Side-chain variants of a minibinder against a bacterial protein

The target was a bacterial endonuclease/exonuclease/phosphatase domain-containing protein: MRLRLLHALLFAALGAACSTPRADPVTVLNWNTYLMFSGREHLAEATEWIRALGPDIAAFQEVPTGSEAAWHELAAGWGHEHAASLKDHGYPVALSSRFPIEVVERRVEGFHHGYLHARSAGFDLLLVHFWPTRTHEAEVVAELAAELVEQGRAVIVLGDFNSPIRLDEPHFAALGYEGETIEGEKRIDYRMTDAFLDRGFVDLIHAHAPEASYSFSSPALIPRWRDSLEEVYATRRRIDFVFADEQTAKRVLDAAIITDDATVGQWSDHYPMWVRLPRP

The starting design was a 70-residue minibinder: STKGLSFKGIEVLKDIFMEFLDENGNFDLEAVYKAIKDSSQEPVTREKFDEVMDDEDDALDGIIKLAKNI

Predicted complex (target, then binder):
């Protein structure tokens, strides 16, 4: 608290001569929860971890609470009074915030899971959980995101993309991973994330923590989905992202993936990530 | 055995178990076929799907085998 006050005073002083003081920063969390932290087995631990992190906005995937009211009750556990869920069934994406949420659109038609378009803290937030190889899902959301940018909005697209990203080619090369066999050749299919990169969206984790090379998988896949830590480590990659338009990206202060296998890596098969930036 | 599943195979199987398995342990095989086909770079043909499902002792084993190709 004292440190945050000192930083606010320092920024105000530095801005007075050349620019407007920047707003107090917010932390945006993104996390595929794996059915609310291994089917709720670790829900209490993860709730305390989220509360301790103190995000201002939190975006989640795989959150089957059965109702938005039930989602709201869970989000209260980490201090968020505002909450919205995509749908009451399947594997919904869901949002919580310290700030009011305006739901612009809940889209399920044409999508395997769907997306949530909401506004909070001055951002347009597009919460995604794309189905693997469904390139048209990514194209629809990337076009919508680009349209919002043309309207002058600060746009964040975040979630589980179920896709590699071209920026990670050095990581795949180090693993010796050449992709899947398609028409007789090995190649990595980047089309779902290229839909965003080609429209000028910036991968915020890569921009601020370029050494972060995986968001999936964690030891939480053992023993049901993986036999050993060796198998987990050999298949690690980023498939979860936070994209923003270029102007919003320039204002980002910091970003990270949290890969602590003593905690978060036991609770979900995906790792949490956060981005810290001023409000628009 | 689920050993060797890709991240895509894991996602598809999670969904199949949630959405396409009824309370009696029966799978909606039409929906399962569509989910696997739509998730694959080189989609399995319906004929190959049916062959695998017929060759396995139960539907779960056949579905896991097919998901390993995603």
């Amino acid at each position: 608290m004292r440190l945050r006050l000192l930083h606010a005073l320092l920024f105000a002083a530095l801005g007075a001569a050349c620019s407007t003081p920047r707003a107090d920063p917010v932390t945006v969390l993104n996390w595929n929860t794996y059915l609310m932290f291994s089917g709720r087995e670790h829900l209490a631990e993860a709730t305390e971890w989220i509360r301790a992190l103190g995000p201002d906005i939190a975006a989640f995937q795989e959150v089957p609470t059965g109702s938005e009211a039930a989602w709201h009750e869970l989000a209260a556990g980490w201090g968020h009074e505002h909450a919205a869920s995509l749908k009451d069934h399947g594997y919904p994406v869901a949002l919580s915030s310290r700030f009011p949420i305006e739901v612009v659109e809940r889209r399920v038609e044409g999508f395997h899971h769907g997306y949530l378009h909401a506004r909070s803290a001055g951002f347009d937030l597009l919460l995604v959980h794309f189905w693997p190889t469904r390139t048209h899902e990514a194209e629809v959301v990337a076009e919508l995101a680009a349209e919002l940018v043309e309207q002058g909005r600060a746009v964040i697209v975040l979630g589980d993309f179920n896709s590699p990203i071209r920026l990670d080619e050095p990581h795949f090369a180090a693993l010796g991973y050449e992709g899947e066999t398609i028409e007789g050749e090995k190649r990595i299919d980047y089309r779902m994330t290229d839909a965003f990169l080609d429209r000028g969206f910036v991968d915020l984790i890569h921009a601020h923590a370029p050494e972060a090379s995986y968001s999936f998988s964690s030891p939480a896949l053992i023993p049901r989905w993986r036999d050993s830590l060796e198998e987990v480590y050999a298949t690690r990659r980023r498939i979860d992202f936070v994209f923003a338009d270029e102007q919003t990206a320039k204002r980002v202060l910091d970003a990270a993936i949290i890969t602590d296998d003593a905690t978060v890596g036991q609770w979900s098969d995906h790792y949490p990530m956060w981005v810290r930036l001023p409000r628009p | 055995s689920t050993k060797g599943l890709s991240f895509k195979g894991i996602e598809v199987l999670k969904d199949i178990f949630m959405e396409f398995l009824d309370e009696n342990g029966n799978f909606d095989l039409e929906a399962v076929y569509k989910a696997i086909k739509d998730s694959s770079q080189e989609p399995v043909t319906r004929e190959k799907f049916d062959e695998v499902m017929d060759d396995e002792d139960d539907a779960l084993d056949g579905i896991i085998k097919l998901a390993k190709n995603i």

The target site consisted mostly of loops, mixing aromatic residues such as Tyr91, Trp131, Phe216 and Trp225 with acids such as Glu62, Glu180 and Asp269. The binder met it chiefly through its first helix, helped by the second helix and nearby loops. Every structure and binding outcome described here was computed, and none was measured.

The first variant had phenylalanine in place of Val12 and arginine in place of Lys14, both in the binder's first helix. According to the model, the pair probably impaired recognition. Val12 had rested against target Trp131, while Lys14 had formed salt bridges with target Glu62 and Asp269. Larger side chains may have fitted poorly, but the variant could not be placed reliably, and the starting design was kept.

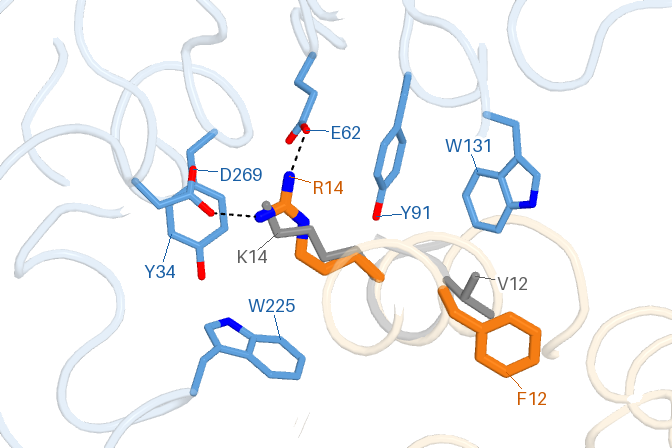
Binder positions 12 and 14, with the old valine and lysine in gray, the new phenylalanine and arginine in orange, and target residues including Glu62, Trp131 and Asp269 in blue. Throughout, dashed lines are the polar contacts of just the one model drawn; a bond that most other predictions lack is treated as absent in the text.

With phenylalanine in place of Lys8, in the same helix, the target was expected to be held more weakly. Lys8 had lain against target Pro132 and Thr133 and paired with Glu180. No dependable pose emerged, but a phenyl ring cannot form a salt bridge, which plausibly explained the loss. Lysine stayed.

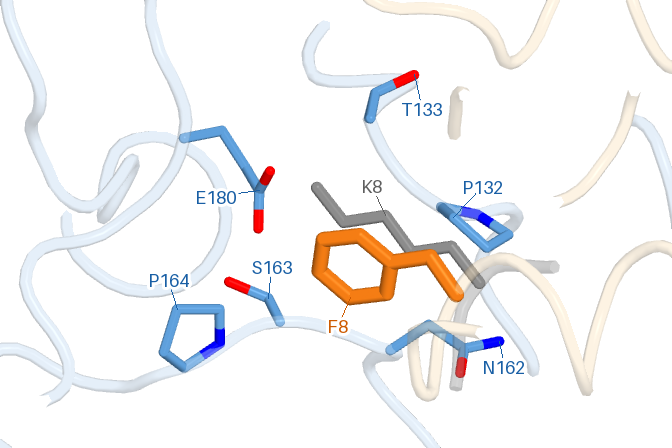
Phenylalanine in place of Lys8, with target Pro132, Thr133 and Glu180.

Glutamate in place of Ile10 was examined together with isoleucine in place of Ala35, in the second helix. Predicted binding was enhanced. Position 10 traded nonpolar contact with target Leu221 and Trp225 for a salt bridge to Arg226, and the larger Ile35 settled against target Trp131, which alanine had hardly reached. The binder also shifted, so neither mutation could be credited alone. This became the best design so far.

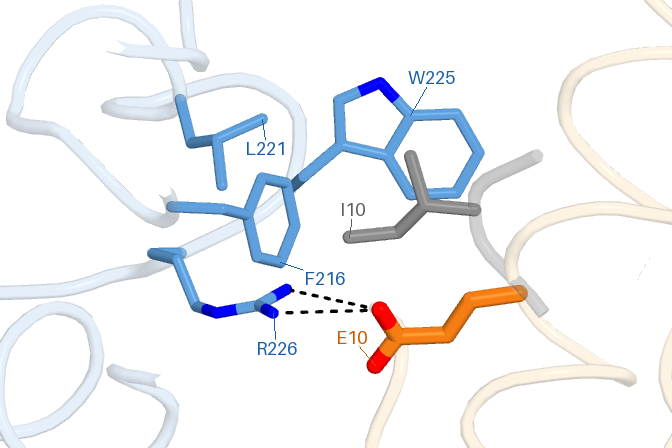
Glutamate in place of Ile10, with target Leu221, Trp225 and Arg226.

When introduced into this binder, methionine in place of Asp15 and phenylalanine in place of Ile35 greatly impaired modelled binding. Both former residues had touched target Trp131, and Asp15 had hydrogen-bonded to target His112. Lost polar contact or crowding around the tryptophan could have been responsible, but there was no trustworthy structure to check. Neither mutation was kept.

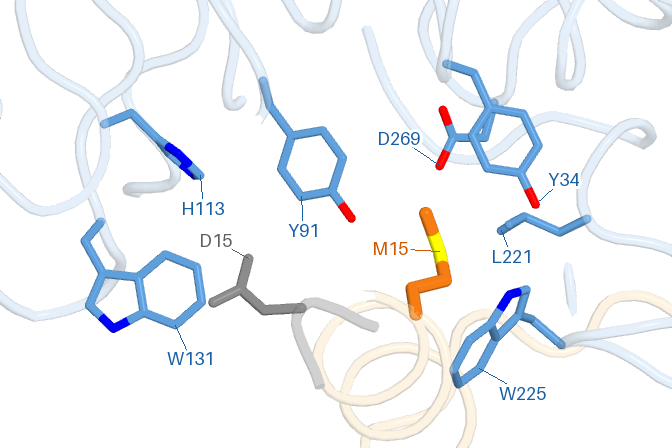
Methionine in place of Asp15, overlaid on the earlier design's pose, with target Tyr91, His113 and Trp131.

Predicted affinity with tyrosine in place of Thr2 and aspartate in place of Phe7 was sharply reduced, and the pair was dropped. Thr2, in the binder's opening loop, had touched target Trp225, while Phe7, in the first helix, had nestled among target Pro132, Asn162, Phe216 and Ile239. The new arrangement was uncertain, but a small charged group would probably suit those largely nonpolar surroundings poorly.

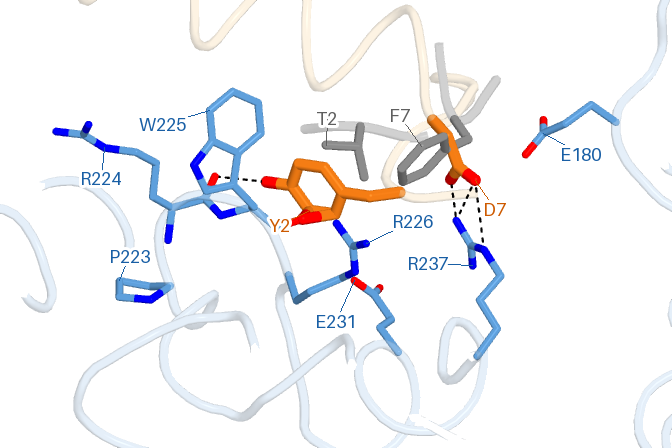
Tyrosine in place of Thr2 and aspartate in place of Phe7, with target Glu180, Trp225 and Arg237.

By the model's estimate, arginine in place of Glu10 probably enhanced recognition. The salt bridge to target Arg226 gave way to contact with Trp225, whose ring offers a favorable surface for a long, positively charged side chain. Elsewhere, binder Lys14 regained a salt bridge with target Glu62. The Arg226 pairing thus appeared dispensable, and this variant became the best design so far.

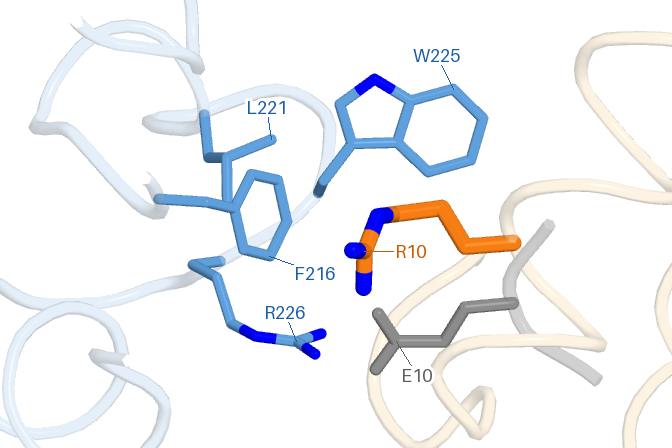
Arginine in place of Glu10, with target Trp225 and Arg226.

With leucine in place of Glu11 and tyrosine in place of Asp15, both in the first helix, the target was expected to be held far more tightly. Glu11 had sat near another negative charge, target Glu62. Leucine removed that likely repulsion and fitted against target Pro132, Asn162 and Phe216. Asp15 had hydrogen-bonded to target Tyr91 and His112, whereas tyrosine bonded to His129 and Asn162 and lay against His113, Trp131 and Pro132. Both changes looked chemically favorable, but they came together and the pose moved, leaving their shares unknown. Both were carried forward.

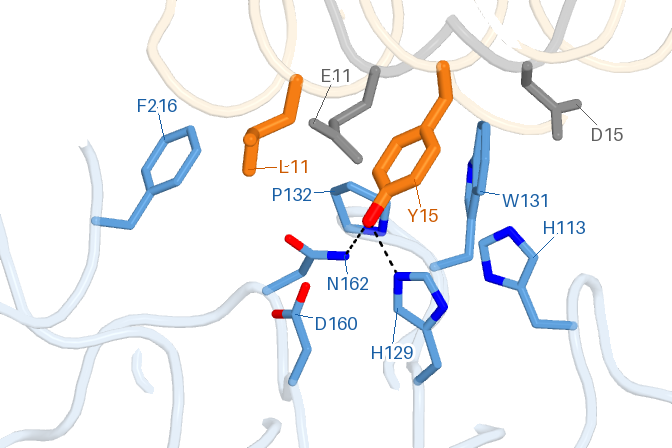
Leucine in place of Glu11 and tyrosine in place of Asp15, with target His129, Trp131, Asn162 and Phe216.

Next came glutamate in place of Asp38, in the second helix. Computed binding was essentially unaffected. Either acid formed a salt bridge with target Arg134, and the longer chain's added contact with that arginine brought no evident benefit. Aspartate was retained.

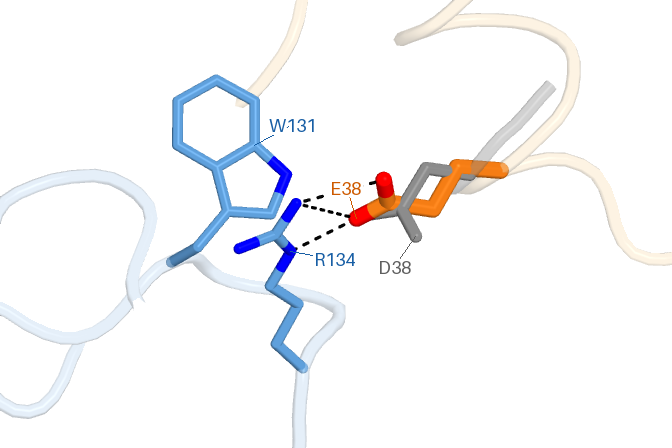
Glutamate in place of Asp38, with target Trp131 and Arg134.

Introduced into the first helix, leucine in place of Phe7 and aspartate in place of Glu19 severely impaired predicted binding. Phe7 had leaned on target Phe216 and Arg237, and Glu19 had hydrogen-bonded to target His112 and His113. Each replacement preserved general character but shortened the reach, perhaps too much, although no reliable pose was available to confirm this. The best design so far stood.

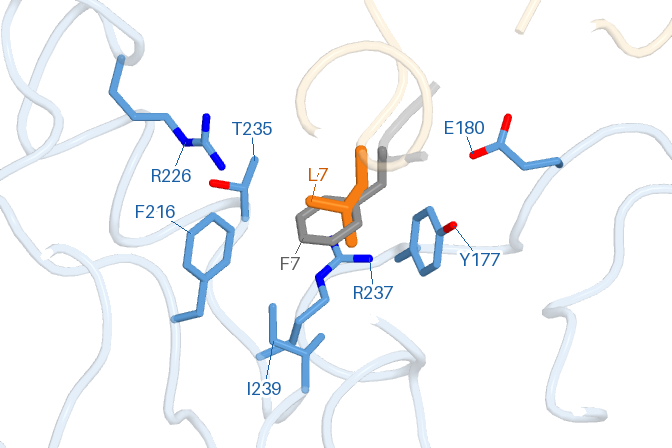
Leucine in place of Phe7, with target Phe216, Arg237 and Ile239.

Modelled affinity with alanine in place of Phe17 and lysine in place of Ile70 was greatly reduced, and both were discarded. Phe17, in the first helix, had covered target Arg224 and Trp225, whereas the binder's terminal Ile70 had only grazed target Thr133. Losing the ring seemed the likelier cause, though the mutations were not separated and the variant's placement was unresolved.

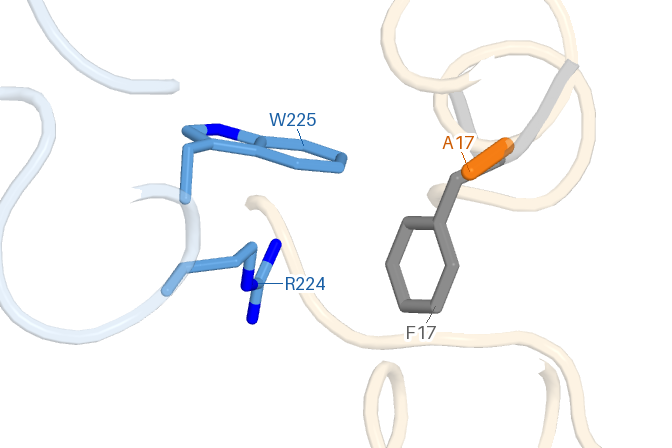
Alanine in place of Phe17, with target Arg224 and Trp225.

The model suggested that tyrosine in place of Phe17 and glutamate in place of Ser39 probably left recognition intact. Tyrosine preserved the ring's contacts and added a hydrogen bond to target Arg224. In the second helix, Glu39 still bonded to target Trp131 but exchanged contact with Thr133 for a salt bridge to Arg134. Losses elsewhere, including the salt bridge from binder Lys3 to target Asp227, may have offset these gains. The variant was not adopted.

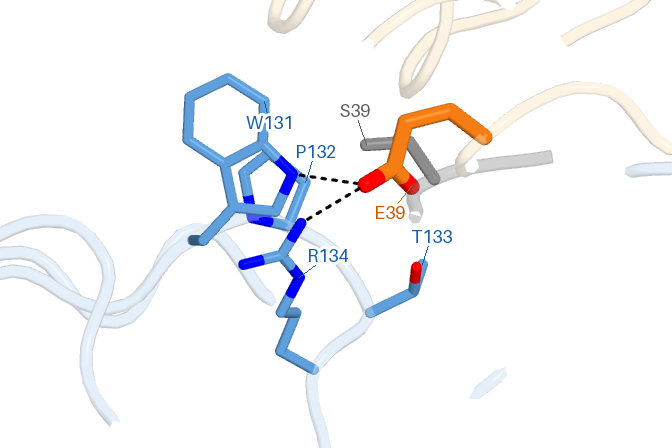
Glutamate in place of Ser39, with target Trp131, Thr133 and Arg134.

Given lysine in place of Ser6 and phenylalanine in place of Lys14, the binder was predicted to hold the target far more weakly. Ser6, just before the first helix, had touched target Glu180. Lys14 had run alongside target Tyr34, Leu221 and Trp225 to pair with Asp269. Phenylalanine would offer that acid no polar partner, a possible cause that remained tentative without a credible pose. Both mutations were set aside.

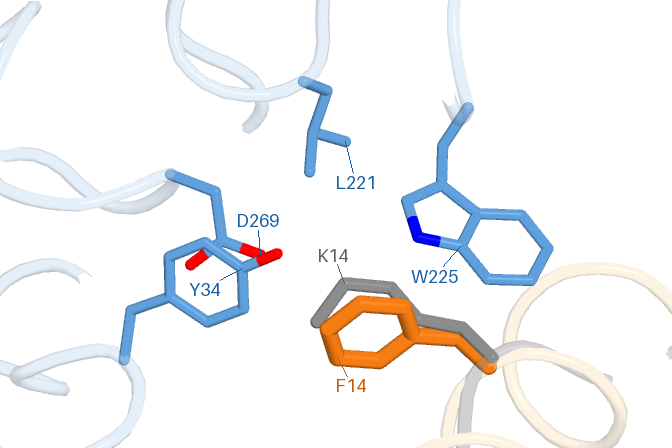
Phenylalanine in place of Lys14, overlaid on the earlier design's pose, with target Tyr34, Trp225 and Asp269.

Another variant combined methionine in place of Leu13 with glutamine in place of Lys14. Predicted binding was about the same. Methionine only brushed target Trp225, where leucine had sat snugly. Glutamine kept contact with target Leu221 and Trp225 and hydrogen-bonded to Asp269, suggesting that a neutral polar partner could serve this acid. The best design so far was unchanged.

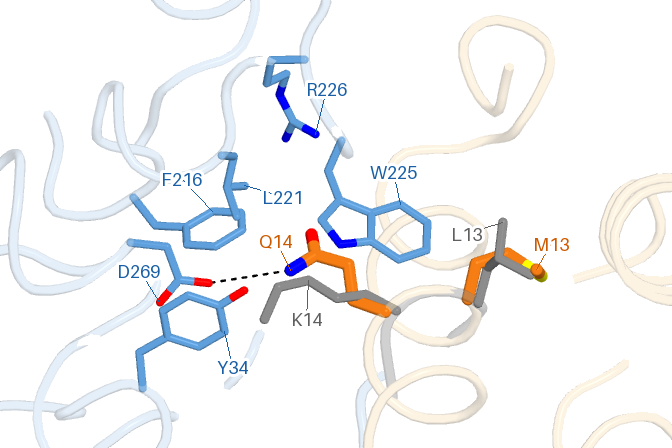
Methionine in place of Leu13 and glutamine in place of Lys14, with target Leu221, Trp225 and Asp269.

When introduced together, methionine in place of Thr2 and tyrosine in place of Lys8 strongly impaired computed binding. Met2 made fuller contact with target Trp225 than threonine had, but Tyr8 lay against target Pro164, giving up lysine's salt bridge to Asp189 and backbone hydrogen bond to Glu180. As with phenylalanine earlier, a ring at position 8 seemed a poor substitute for a positive charge. Neither mutation was retained.

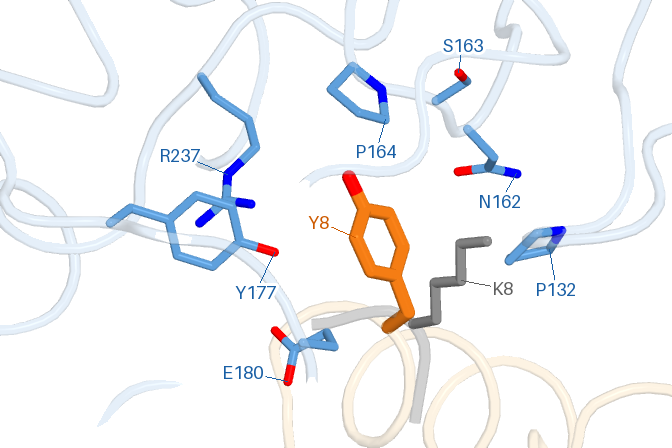
Tyrosine in place of Lys8, with target Pro164, Tyr177 and Glu180.

Expected affinity with arginine in place of Lys3 and phenylalanine in place of Leu11 was much reduced. In the opening loop, Arg3 lost lysine's salt bridge and scarcely reached target Asp227. Phe11 touched target Trp131 instead of Phe216, and binder Lys8 lost its bonds to target Glu180 and Asp189. The bulkier ring may have unsettled the helix, though either mutation could have contributed. The pair was not kept.

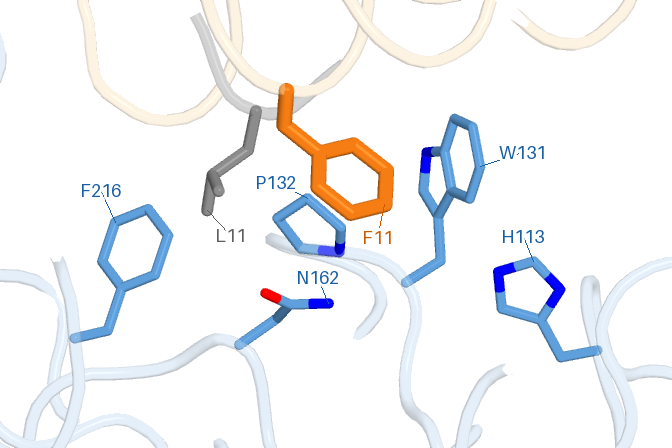
Phenylalanine in place of Leu11, with target Trp131, Pro132 and Phe216.

The best design overall carried Arg10, Leu11, Tyr15 and Ile35. Its interface was modelled with confidence, and its predicted binding was far better than that of the starting design.

Its sequence was: STKGLSFKGRLVLKYIFMEFLDENGNFDLEAVYKIIKDSSQEPVTREKFDEVMDDEDDALDGIIKLAKNI

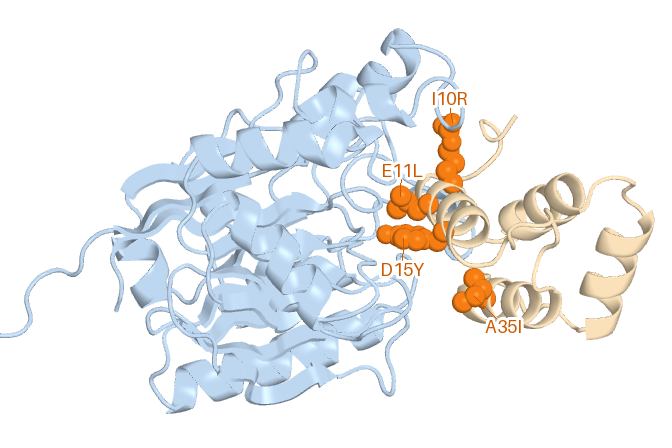
The whole final complex, with the target in pale blue, the binder in pale orange and the side chains that differ from the start as orange spheres.

The predictions favored an interface carried by the binder's first helix. They preferred aromatic rings at position 7, against target Phe216 and Arg237, and at position 17, against target Arg224 and Trp225. Leucine at 11 and tyrosine at 15 were favored as a pair, supplying uncharged bulk around target Pro132 and hydrogen bonds to His129 and Asn162. Position 8 did best with lysine near target Glu180 and Asp189, and position 10 did better with arginine than glutamate. Position 14 suited lysine or glutamine, each able to engage target Asp269. In the second helix, the favored design set isoleucine at 35 against target Trp131, and either acid served at 38 opposite target Arg134.

The predictions argued most directly against an aromatic ring at binder position 8. Less certainly, because the evidence came from paired mutations, they discouraged acids at 7 and 11, smaller side chains at 7, 17 and 19, and phenylalanine at 11, 12, 14 or 35.